# Designing an antibody Fv against Succinivibrio TusC

The target is the TusC component (DsrF/TusC family) of a sulfur relay complex from Succinivibrio.

Target sequence: MILIVISTSPLKSGVYIQGIEAALNIAESESESVTVFLDSEFSLSVNEETKGDEHVKRLKQLFLLDIDVYSDRPLCLDNISCLSRKELQKNADKEVVF

Starting Fv: VH: EVQLVQSGAEVKKPGESLRISCKGSGYSFTKHPITWVRQMPGKGLEWMGRIHPRNSATNYSPSFQGHVTISADKSISTAYLQWSSLKASDTAMYYCAREALGPSGRFRYWGQGTLVTVSS VL: DIQMTQSPSSLSASVGDRVTITCRASQSISFALNWYQQKPGKAPKLLIYAAKTLQSGVPSRFSGSGSGTDFTLTISSLQPEDFATYYCQQGDINTPATFGQGTKVEIK

All structures and binding outcomes here are computed predictions, and none comes from an experiment.

## Step 1: H:K31Y

H:Lys31, in CDR-H1, lies against the target's Glu28 and forms a salt bridge with it. (H: and L: mark the binder's heavy and light chains, target residues have no prefix, and each chain is numbered sequentially.) Changing it to tyrosine is predicted to diminish binding. The model cannot place the variant reliably, so its contacts are unknown, but a neutral ring cannot replace the charge pairing. The starting Fv remains the working design.

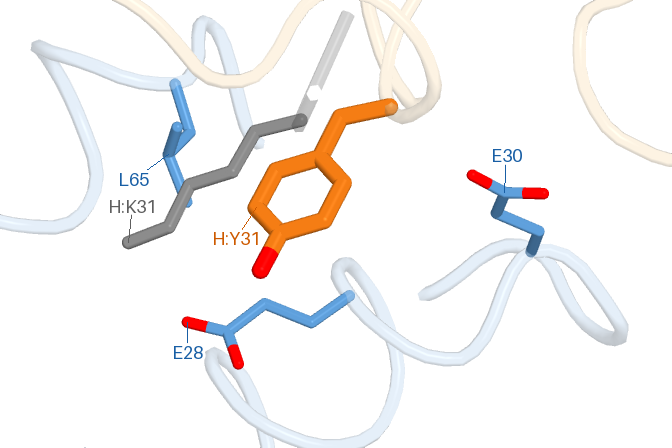
H:K31Y beside Glu28, Glu30 and Leu65, with the old side chain in gray, the new one in orange and target residues in blue. In every panel, a dashed line is a polar contact in that particular model; the discussion ignores those that don't recur across predictions.

## Step 2: H:E99G

H:Glu99 sits near the start of CDR-H3 and has no lasting contact with the target. The glycine variant is a poorer predicted binder and is dropped. Its placement is uncertain, and no lost target contact accounts for the result. Glycine may loosen a loop whose neighboring residues reach the target.

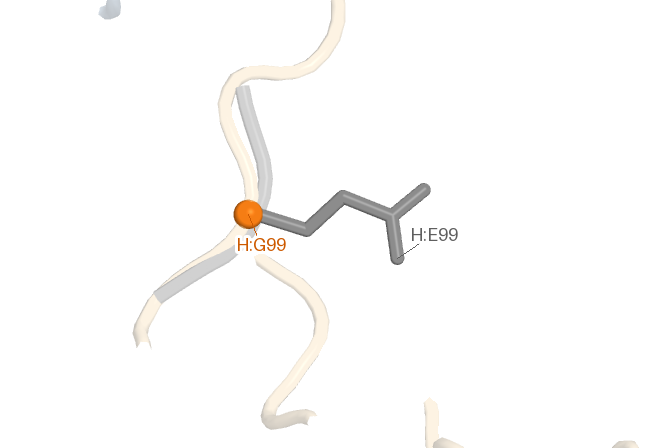
H:E99G laid onto the earlier design's pose, with no target residue close enough to draw.

## Step 3: L:K52Y

In CDR-L2, L:Lys52 rests against Ser81 and Leu83 and hydrogen-bonds to the backbone of Cys82. Tyrosine here is predicted to impair binding, so lysine stays. No dependable binding mode emerges. A rigid ring probably struggles to copy a flexible chain that runs along this target loop and ends in a hydrogen-bond donor.

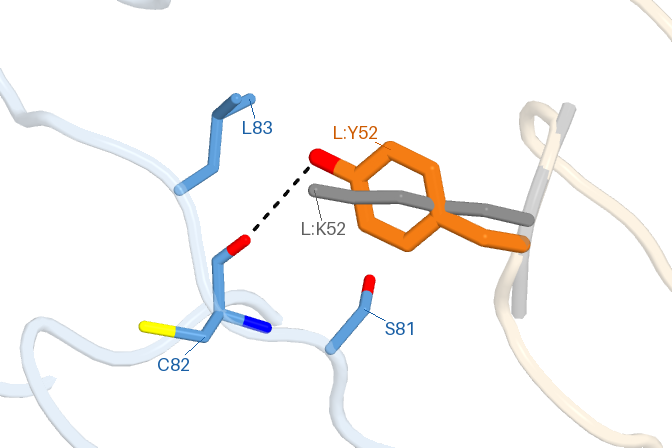
L:K52Y next to Ser81, Cys82 and Leu83.

## Step 4: H:R106P

H:Arg106 of CDR-H3 forms salt bridges with Asp66 and Asp68, and it also lies against Asp66 and hydrogen-bonds to its backbone. With proline, the Fv is less likely to bind, by the model, and the mutation is discarded. The variant has no well-defined position on the target. Proline can make neither salt bridge and may also distort the loop.

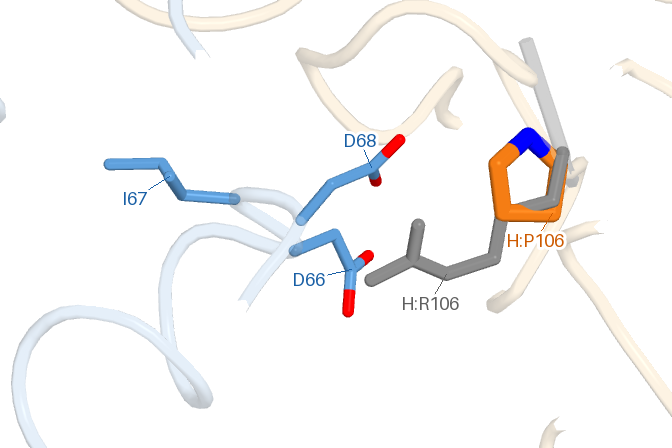
H:R106P laid onto the earlier design's pose, near Asp66, Ile67 and Asp68.

## Step 5: H:L101S

H:Leu101, in CDR-H3, touches Ala27 and Leu65, two nonpolar residues in target helices. Serine makes a poorer predicted binder and is not kept. The modelled complex is too uncertain to give contacts, but a small polar side chain would be expected to cover this hydrophobic spot less well.

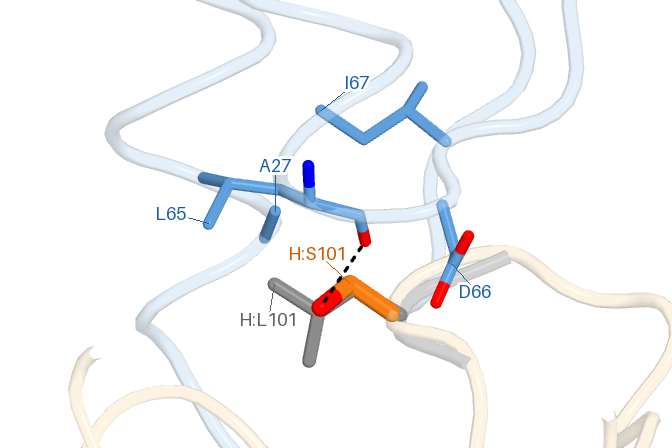
H:L101S with Ala27, Leu65, Asp66 and Ile67.

## Step 6: H:R98F

At the base of CDR-H3, H:Arg98 makes a salt bridge with Asp66 and a hydrogen bond to the backbone of Leu64. Phenylalanine is predicted to diminish binding, and the working design is unchanged. The model settles on no clear arrangement. The likely cause is that the ring offers neither the charge nor the donor that these partners need.

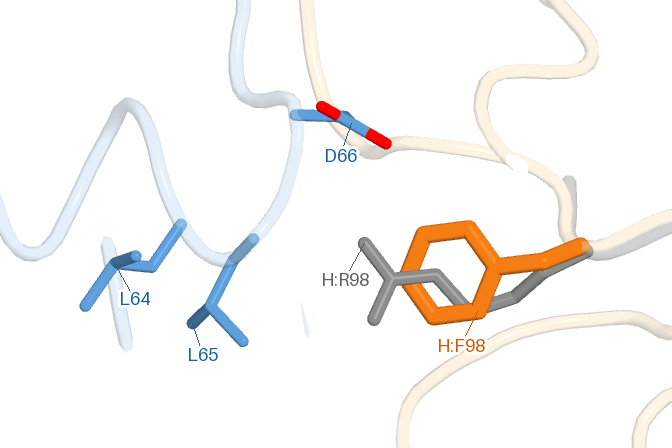
H:R98F laid onto the earlier design's pose, by Leu64, Leu65 and Asp66.

## Step 7: H:K31A

H:Lys31, the salt-bridge partner of Glu28, is now shortened to alanine. This is predicted to impair binding and is set aside. The variant's placement is unreliable. Since a small neutral residue and a large one both fall short, the missing charge is a more plausible cause than size.

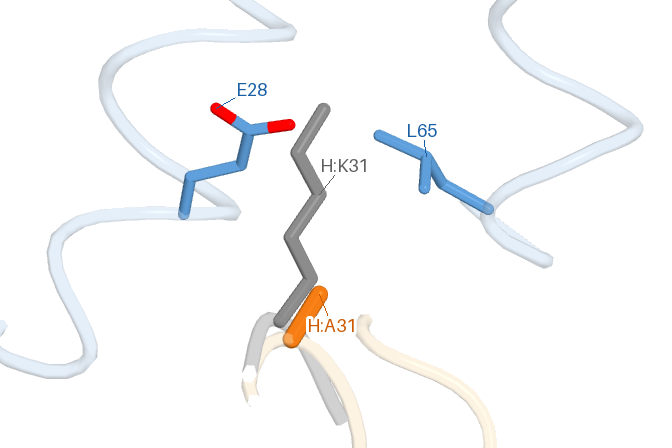
H:K31A near Glu28 and Leu65.

## Step 8: L:D92S

L:Asp92, in CDR-L3, makes no consistent contact with the target. Replacing it with serine is predicted to boost binding, and the variant becomes the working design. L:Ser92 has no steady target partner either, so contacts do not explain the gain. Removing a negative charge may ease repulsion from an acidic target surface, or the loop may simply sit better.

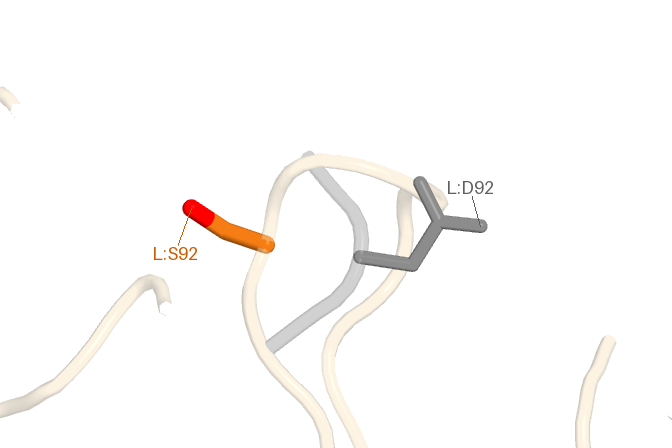
L:D92S with the old binder laid onto the new pose and no target residue near enough to draw.

## Step 9: H:K31Y

Tyrosine again replaces H:Lys31, which pairs with Glu28, this time in the design carrying L:D92S. The variant is a much poorer predicted binder than the working design and is dropped. It cannot be positioned with any certainty. The light-chain mutation apparently does not make up for the lost salt bridge.

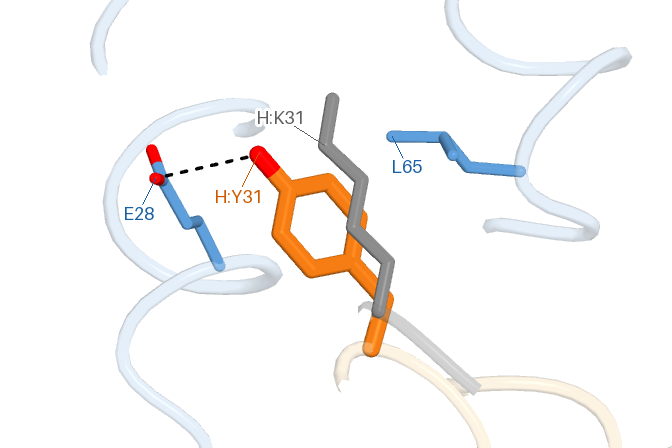
H:K31Y in the L:D92S background, with Glu28 and Leu65.

## Step 10: H:G102E

H:Gly102, in CDR-H3, shares a backbone-to-backbone hydrogen bond with Asp66. Glutamate is predicted to impair binding severely, so glycine is retained. No trustworthy complex results. The backbone comes close to the target here, and a new side chain would probably be crowded while bringing negative charge toward Glu28, Glu30, Asp66 and Asp68.

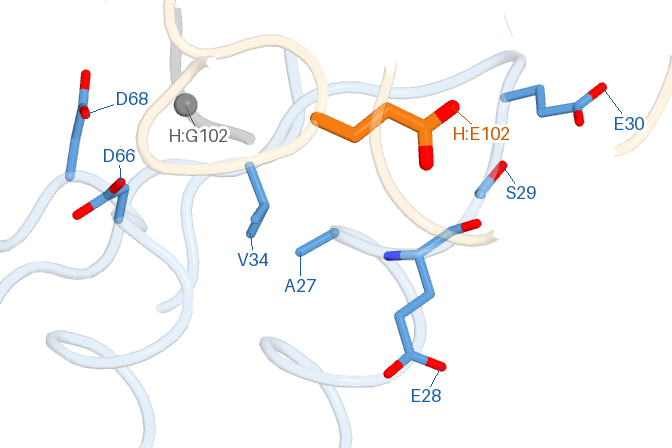
H:G102E laid onto the earlier design's pose, among target residues including Glu28, Glu30, Asp66 and Asp68.

## Step 11: H:A57N

H:Ala57, in CDR-H2, has no steady target contact. The asparagine variant is a better predicted binder and is carried forward with L:D92S. H:Asn57 hydrogen-bonds to Glu30, a loop residue already met by H:His52 and H:Asn55. The gain plausibly comes from a longer side chain whose amide can donate to that carboxylate.

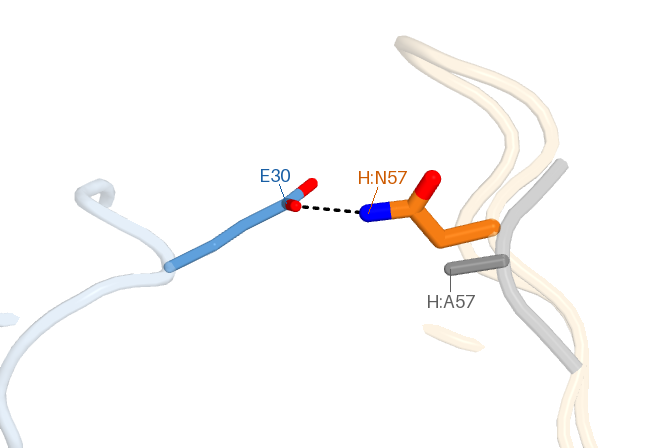
H:A57N beside Glu30.

## Step 12: H:K31Y

In the design with L:D92S and H:A57N, H:Lys31 still touches Glu28 and forms its salt bridge. Tyrosine leaves the Fv less likely to bind, by the model, and lysine stays. This time the contacts can be read: H:Tyr31 lies against Glu28, but the salt bridge is gone. This supports the inference that the position needs charge as well as contact.

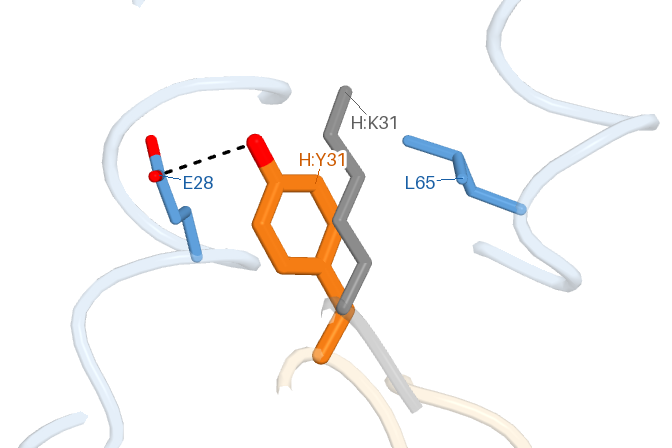
H:K31Y in the L:D92S+H:A57N background, with Glu28 and Leu65.

## Step 13: H:E99G

H:Glu99, still without a regular target partner, is changed to glycine in the current working design. The mutation is predicted to diminish binding sharply and is discarded. Placement is again uncertain, and target contacts offer no explanation. The same direction in two backgrounds suggests that this residue helps hold CDR-H3 in shape.

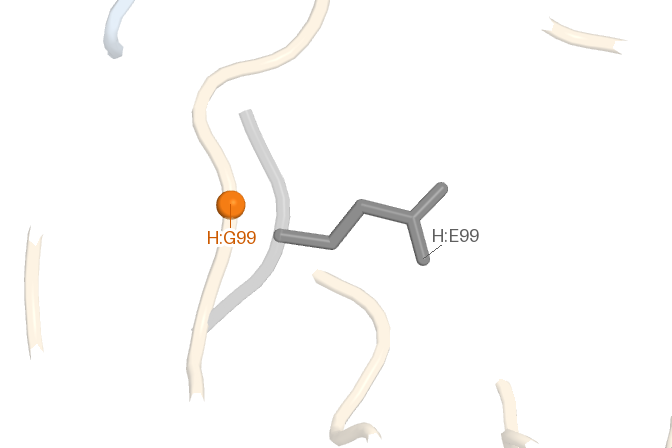
H:E99G laid onto the earlier design's pose, with no target residue within drawing range.

## Step 14: H:R106V

Valine replaces H:Arg106, which bridges Asp66 and Asp68 and hydrogen-bonds to the Asp66 backbone. The result is far less likely to bind, by the model, and arginine is kept. The model finds no convincing fit. Valine lacks proline's backbone constraint, so the better shared explanation is the loss of a long, positive side chain that reaches both aspartates.

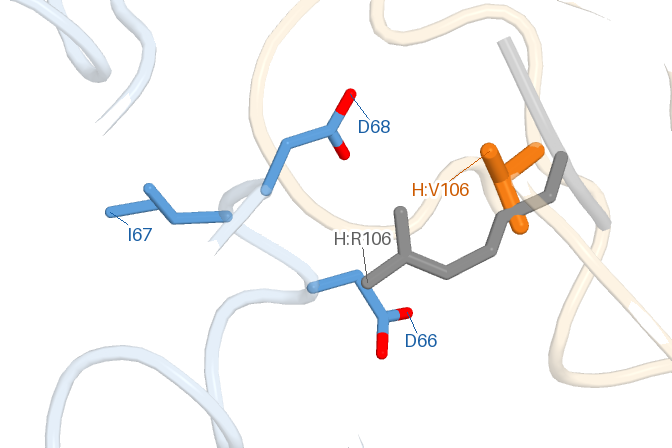
H:R106V laid onto the earlier design's pose, near Asp66, Ile67 and Asp68.

## Step 15: L:A32L

L:Ala32, in CDR-L1, makes no persistent target contact. Leucine is predicted to improve binding and joins the working design. L:Leu32 does not steadily touch the target either, and H:Leu101 loses its contact with Leu65, so the contacts leave the gain unexplained. The larger side chain may fill space within the Fv and steady nearby loops.

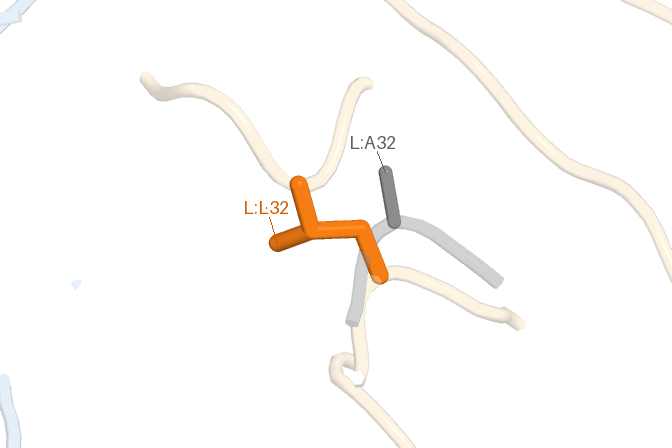
L:A32L, with no target residue close enough to draw.

## Step 16: H:L101N

H:Leu101 now touches Ala27 and makes a backbone-to-backbone hydrogen bond with Asp66. Asparagine gives a poorer predicted binder and is not adopted. H:Asn101 keeps both contacts and adds a hydrogen bond to the backbone of Leu65, while H:Lys31 comes to rest against Leu65. More contacts therefore need not mean a better design. Taken with the serine result, this suggests that burying a polar group here costs more than a hydrogen bond repays.

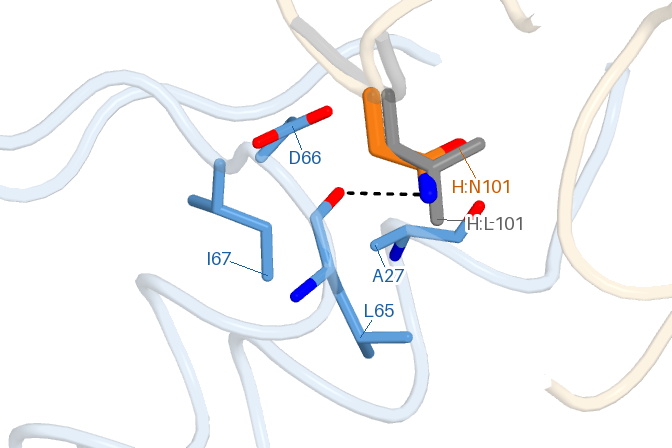
H:L101N with Ala27, Leu65, Asp66 and Ile67.

## The final design

The best design is L:D92S+H:A57N+L:A32L. It is a far better predicted binder than the starting Fv, and its interface is modelled with confidence.

Final Fv: VH: EVQLVQSGAEVKKPGESLRISCKGSGYSFTKHPITWVRQMPGKGLEWMGRIHPRNSNTNYSPSFQGHVTISADKSISTAYLQWSSLKASDTAMYYCAREALGPSGRFRYWGQGTLVTVSS VL: DIQMTQSPSSLSASVGDRVTITCRASQSISFLLNWYQQKPGKAPKLLIYAAKTLQSGVPSRFSGSGSGTDFTLTISSLQPEDFATYYCQQGSINTPATFGQGTKVEIK

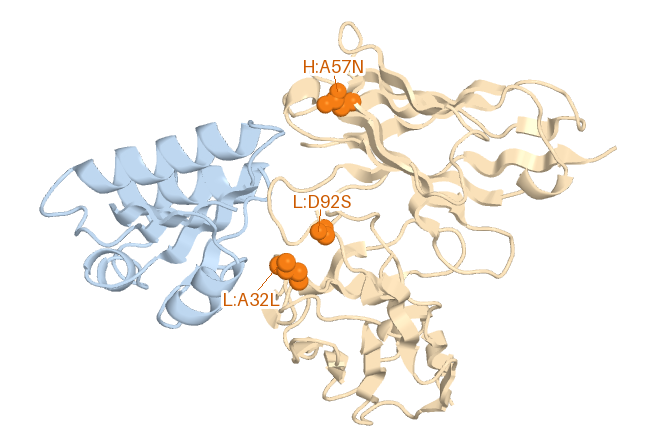
The whole final complex, with the target in pale blue, the binder in pale orange and the side chains of L:D92S+H:A57N+L:A32L as orange spheres.

## What this target wants from a binder

The predictions favor positive charges and hydrogen-bond donors facing the target's acidic residues. H:Arg98 and H:Arg106 pair with Asp66, as does the untested H:Arg108, and H:Arg106 also reaches Asp68. H:Lys31 pairs with Glu28, and the amides of H:Asn55 and H:Asn57 suit Glu30. Within CDR-H3, the model prefers hydrophobic H:Leu101 against Ala27 and compact H:Gly102 near Asp66.

The light chain holds the loop from Asp78 to Leu83 mainly through L:Lys52, L:Thr53 and L:Ser56, while L:Phe31 covers Tyr70, Leu83, Glu87 and Leu88. Of these, only L:Lys52 is varied, and lysine is favored over tyrosine. Residues without steady target contacts matter too: the predictions favor L:Ser92, L:Leu32 and H:Glu99.

They disfavor neutral replacements for the salt-bridging residues tested, small or medium polar side chains at H:101, glutamate at H:102 and glycine at H:99.